The target is the chemokine interleukin-8-like domain-containing protein of Oryzias latipes.

Target sequence: MFKNRDFLLLSVTFFLILLCKRHWNCCKTATRIDLSAEVTGNTYKVQHTKHKCVNAIKFKTRDGQTLCAHPDEQWVKNCRFH

Starting nanobody binder, numbered sequentially along the chain: DVQLVESGGGLVQPGGSLRLSCAASGFTSSDYNLGWFRQAPGKEREFIGAIYSSDGSEFYAVSEWGRFTISRDNSKNTLYLQMNSLRPEDTAVYYCAATSYEDTDSAADYDYWGQGTLVTVSS

All structures and binding effects here come from computation, not measurement.

## Round 1: Glu58

The first change puts tyrosine in place of Glu58, in the binder's CDR2 loop. This glutamate pairs backbone to backbone with target Val46 and hydrogen-bonds to target His48. The change seems to hurt predicted binding, so the starting design remains the baseline. No reliable pose emerges, but a bulky ring may be unable to reproduce the histidine bond.

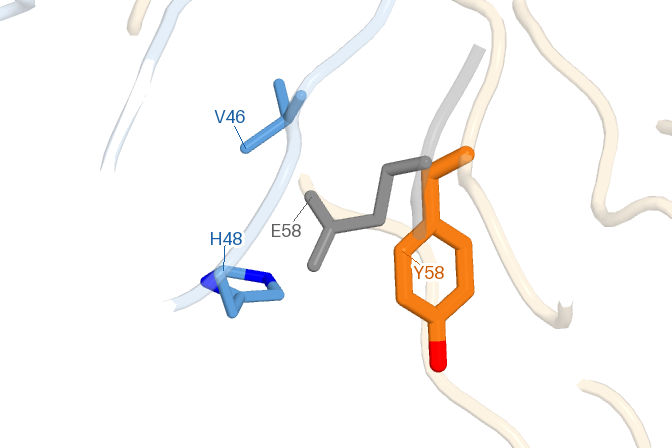
Tyrosine (orange) in place of binder Glu58 (gray), with target Val46 and His48 (blue). The close-ups each come from a single predicted structure, whose polar contacts are dashed; the discussion ignores those that don't recur across predictions.

## Round 2: Phe59

Aspartate goes in place of Phe59, a CDR2 residue resting against target Thr43. This binder is predicted to bind far more weakly than the baseline. Its placement is uncertain, though a small, charged group probably cannot cover the surface that the ring did.

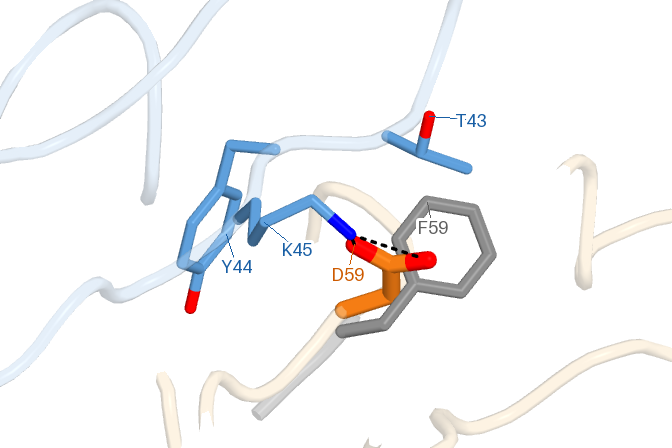
Aspartate in place of Phe59, with target Thr43, Tyr44 and Lys45.

## Round 3: Gly56

Next comes arginine in place of Gly56, which grazes target His48 from CDR2. Compared with the baseline, the variant shows a large loss of computed affinity. Its contacts are unresolved; repulsion from nearby target lysines is one plausible cause.

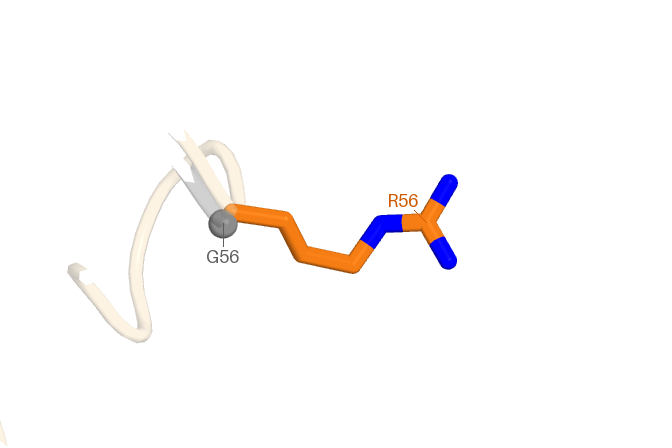
Arginine in place of Gly56, with no target residue near enough to draw.

## Round 4: Glu58

Methionine goes in place of Glu58, the partner of target Val46 and His48. The variant is modelled as binding much less tightly than the baseline, with no dependable pose. Methionine has a similar reach and can make the same backbone bond, so the missing carboxylate is the likely problem, as with tyrosine.

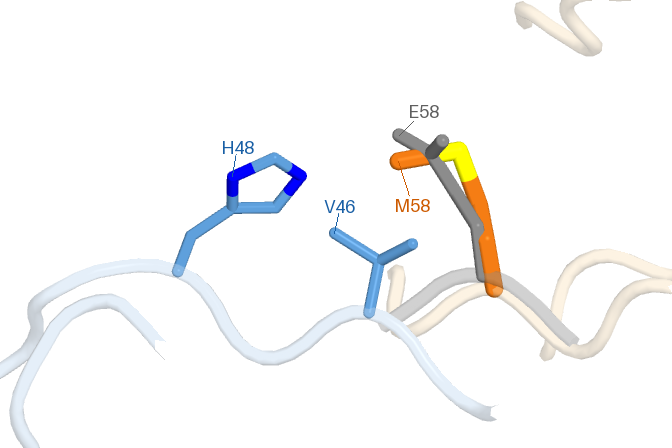
Methionine in place of Glu58, with target Val46 and His48.

## Round 5: Asp105

Consider asparagine in place of Asp105, which lies against target Thr43 from the CDR3 loop. It tends to leave predicted binding alone and is not kept. Asparagine retains the packing and adds a hydrogen bond to target Asn42. An extra bond may gain little when it merely replaces bonds to water.

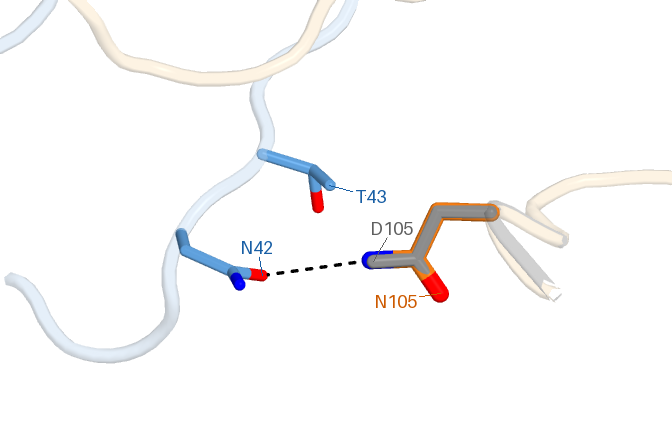
Asparagine in place of Asp105, with target Asn42 and Thr43.

## Round 6: Glu58 and Phe59

This round combines methionine in place of Glu58, which bonds to target Val46 and His48, with isoleucine in place of Phe59, which contacts target Thr43. Predicted affinity goes down, and the pose is uncertain. The loss is milder than with methionine alone, for reasons the contacts cannot explain.

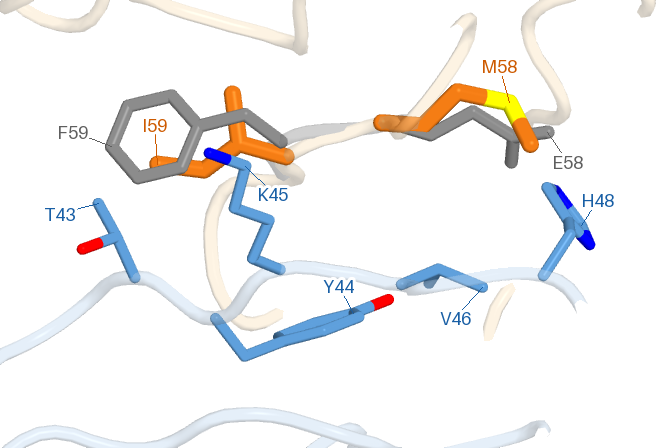
Methionine and isoleucine in place of Glu58 and Phe59, laid onto the earlier pose, with target Thr43 to Val46 and His48.

## Round 7: Ser57

Lysine goes in place of Ser57, a CDR2 residue sitting against target Lys45. This seems to hurt predicted binding badly. The new contacts cannot be assigned, but two lysines so close together would probably repel.

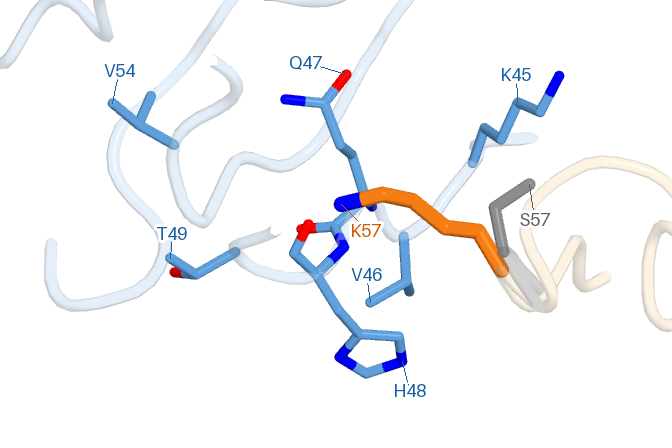
Lysine in place of Ser57, laid onto the earlier pose, with target Lys45 to Thr49 and Val54.

## Round 8: Phe59

Tryptophan in place of Phe59 enlarges the ring that meets target Thr43. This binder is expected to bind more weakly than the baseline. No trustworthy pose results; the space may be too tight for a double ring.

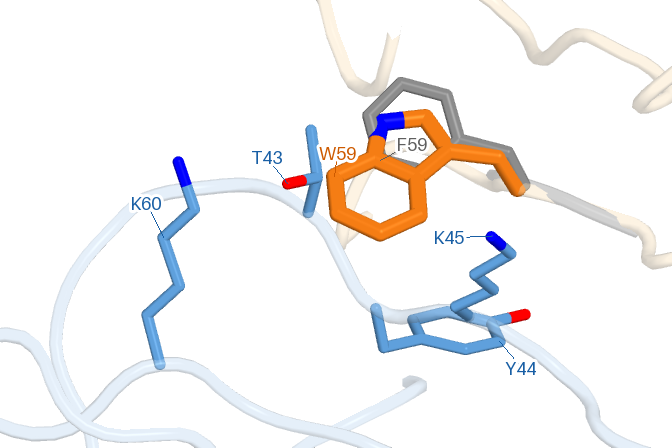
Tryptophan in place of Phe59, with target Thr43, Tyr44, Lys45 and Lys60.

## Round 9: Ser57 and Glu58

Tyrosine in place of Ser57, beside target Lys45, accompanies methionine in place of Glu58, which bonds to target Val46 and His48. Against the baseline, the pair shows a large loss of modelled affinity and no settled pose. Methionine alone already causes a large loss, so tyrosine's share is unclear.

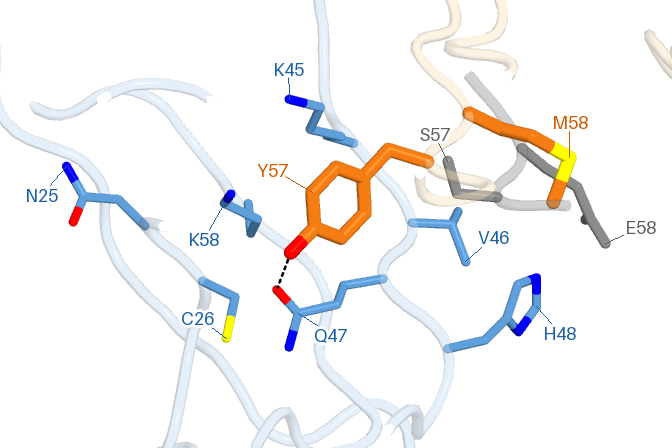
Tyrosine and methionine in place of Ser57 and Glu58, with target residues including Lys45 to His48.

## Round 10: Ser54

Glycine goes in place of Ser54, which only brushes target Lys50 from CDR2. The variant is predicted to bind about as tightly as the baseline and is set aside. Glycine makes no lasting target contact, suggesting that the serine contributes little.

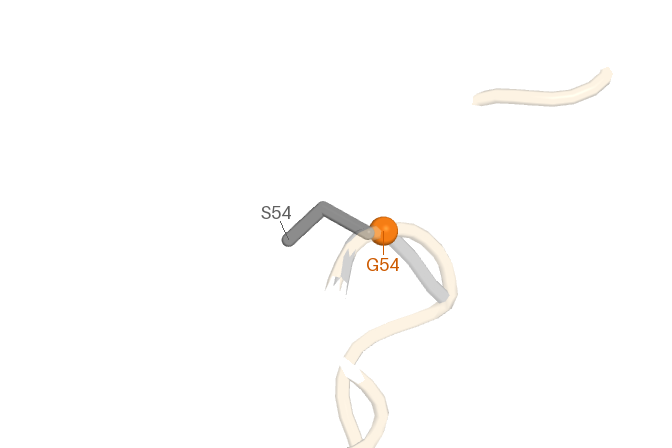
Glycine in place of Ser54, with no target residue near enough to draw.

## Round 11: Asp103

Consider glutamate in place of Asp103, the CDR3 residue that forms a salt bridge with target Lys45. It tends to worsen computed binding and leaves the pose in doubt. Since the charge is unchanged, the longer side chain may fit poorly here.

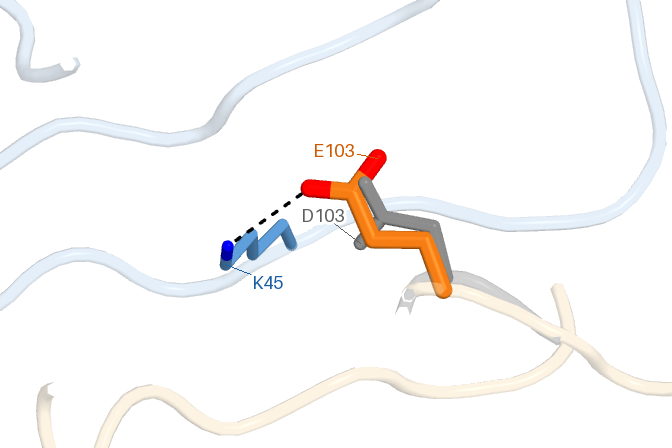
Glutamate in place of Asp103, with target Lys45.

## Round 12: Phe59

Serine goes in place of Phe59, the ring against target Thr43. Predicted affinity falls, with no reliable pose. Aspartate, tryptophan and serine have each fared worse here, which suggests that phenylalanine's size and nonpolar character both matter.

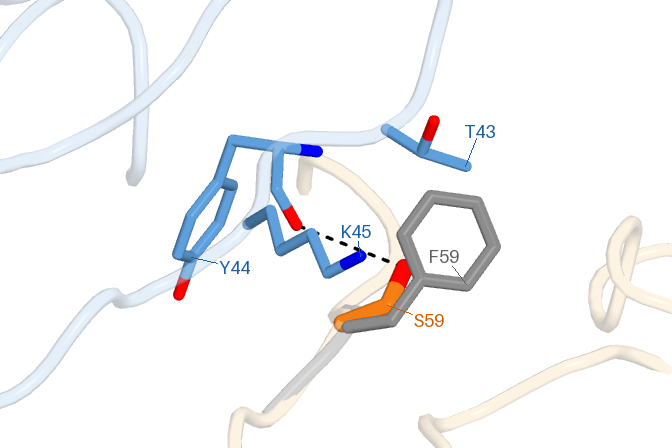
Serine in place of Phe59, with target Thr43, Tyr44 and Lys45.

## Round 13: Glu58 and Asp103

Tyrosine goes in place of both Glu58, which bonds to target Val46 and His48, and Asp103, which bridges to target Lys45. Together they seem to hurt modelled binding severely, and the contacts are unresolved. The loss exceeds that in round 1, so tyrosine at 103 probably adds a cost, through bulk or lost charge.

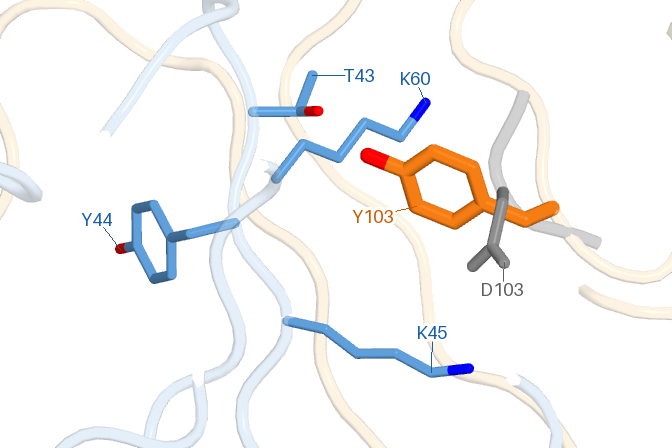
Tyrosine in place of Asp103, laid onto the earlier pose, with target Thr43, Tyr44, Lys45 and Lys60.

## Round 14: Tyr52 and Gly56

In CDR2, glutamate goes in place of both Tyr52, which leans on target Lys45, and Gly56, which grazes target His48. This binder is predicted to bind more strongly and becomes the new baseline.

Binder Glu52 only skims target Lys45, and Glu56 makes similarly faint contact with target Lys50. Such contacts hardly explain the gain, but opposite charges attract at a distance, so a more acidic loop may suit these lysines. Neither change is tested alone, so the credit belongs to the pair.

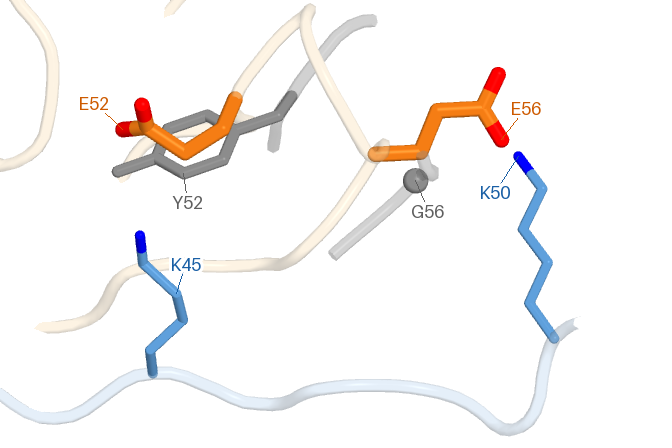
Glutamates in place of Tyr52 and Gly56, with target Lys45 and Lys50.

## Round 15: Asp103

On the new baseline, proline goes in place of Asp103, the salt-bridge partner of target Lys45. The variant shows essentially no change in computed affinity, and aspartate stays. Proline has no steady hold on the target, but binder Glu52 and Glu102 now bridge to that lysine. They may compensate, and Glu52 was absent when position 103 was changed earlier.

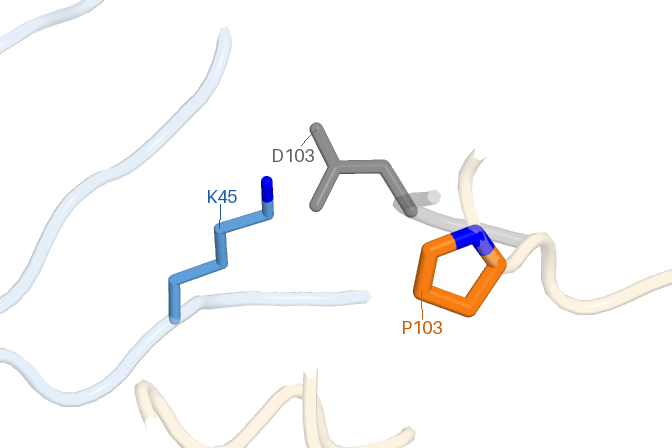
Proline in place of Asp103, with target Lys45.

## Round 16: Ser57

Aspartate goes in place of Ser57, which rests against target Lys45. The variant is modelled as binding far more tightly than the baseline and replaces it.

Binder Asp57 nestles against target Val46 and Gln47 and forms a salt bridge with target Lys50, while binder Asp55 gains a bridge to target Lys45. A short acid here probably lets CDR2 engage both lysines, which also fits the large predicted loss with a positive charge in round 7.

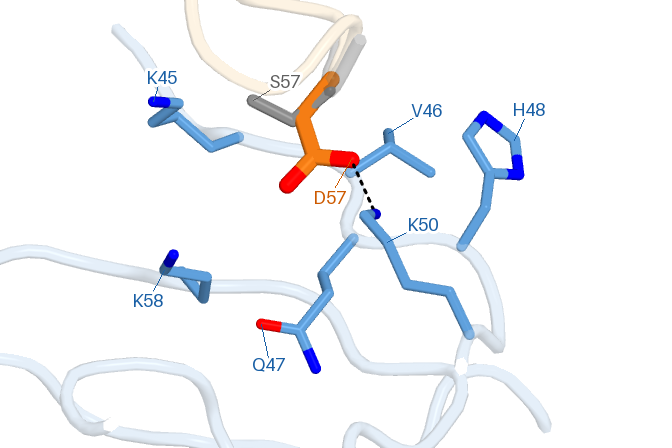
Aspartate in place of Ser57, with target Lys45 to His48, Lys50 and Lys58.

## Round 17: Asp57

Consider tyrosine in place of Asp57, which contacts target Val46 and Gln47 and bridges to target Lys50. It worsens predicted binding sharply, so aspartate stays. Tyrosine lies against target Lys45 and Gln47 and hydrogen-bonds to the latter, but the salt bridge is gone. These neutral contacts apparently cannot replace the charge pairing.

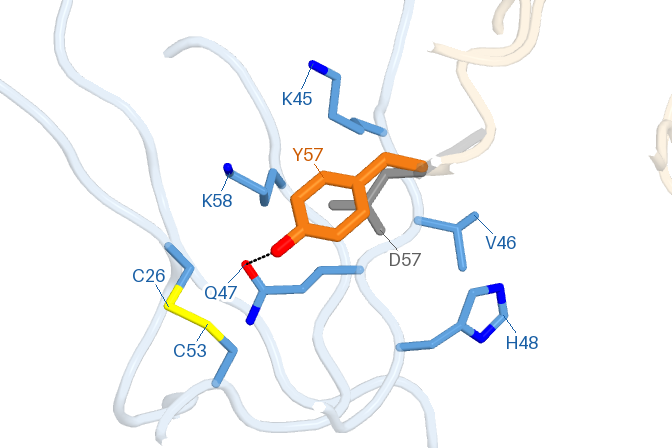
Tyrosine in place of Asp57, with target residues including Lys45 to His48.

## The overall best design

The best design comes from round 16, with glutamate in place of Tyr52 and Gly56 and aspartate in place of Ser57. It is predicted to bind far better than the start, and its interface is modelled with confidence.

Final sequence: DVQLVESGGGLVQPGGSLRLSCAASGFTSSDYNLGWFRQAPGKEREFIGAIESSDEDEFYAVSEWGRFTISRDNSKNTLYLQMNSLRPEDTAVYYCAATSYEDTDSAADYDYWGQGTLVTVSS

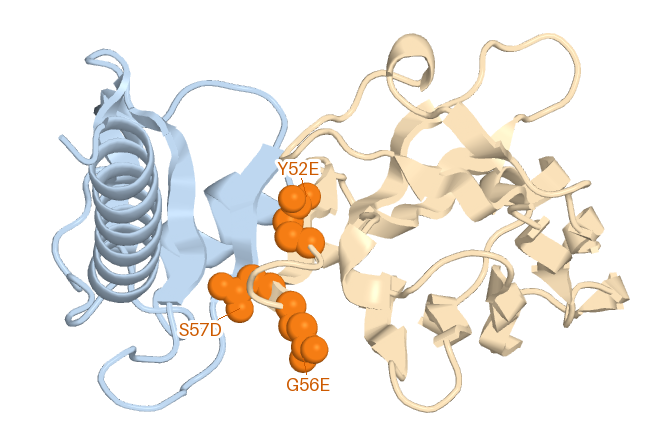
The whole final complex, with the target pale blue, the binder pale orange and side chains that differ from the start as orange spheres.

## What this target wants

The modelled interface rests on backbone hydrogen bonds from binder Glu58, Tyr60, Val62 and Ser63 to target Val46, Tyr44, Asn42 and Arg80, respectively. In the binder's framework, Tyr60, Val62 and Glu64 also supply packing, though no round tests their side chains.

Around this core, the predictions favor an acidic CDR2 facing target Lys45 and Lys50: aspartate at 57 above all, alongside Asp55 and the glutamate pair at 52 and 56. They favor keeping binder Glu58 for its bond to target His48, and Phe59 as a nonpolar ring against target Thr43 and Lys45. Aspartate suits binder position 103, although proline is tolerated when other acids take over its lysine. Glycine at 54 and asparagine at 105 make little difference.

On the binder, the predictions argue against positive charge at 56 or 57, tyrosine at 57, neutral replacements at 58, small polar or oversized side chains at 59, and glutamate or probably tyrosine at 103.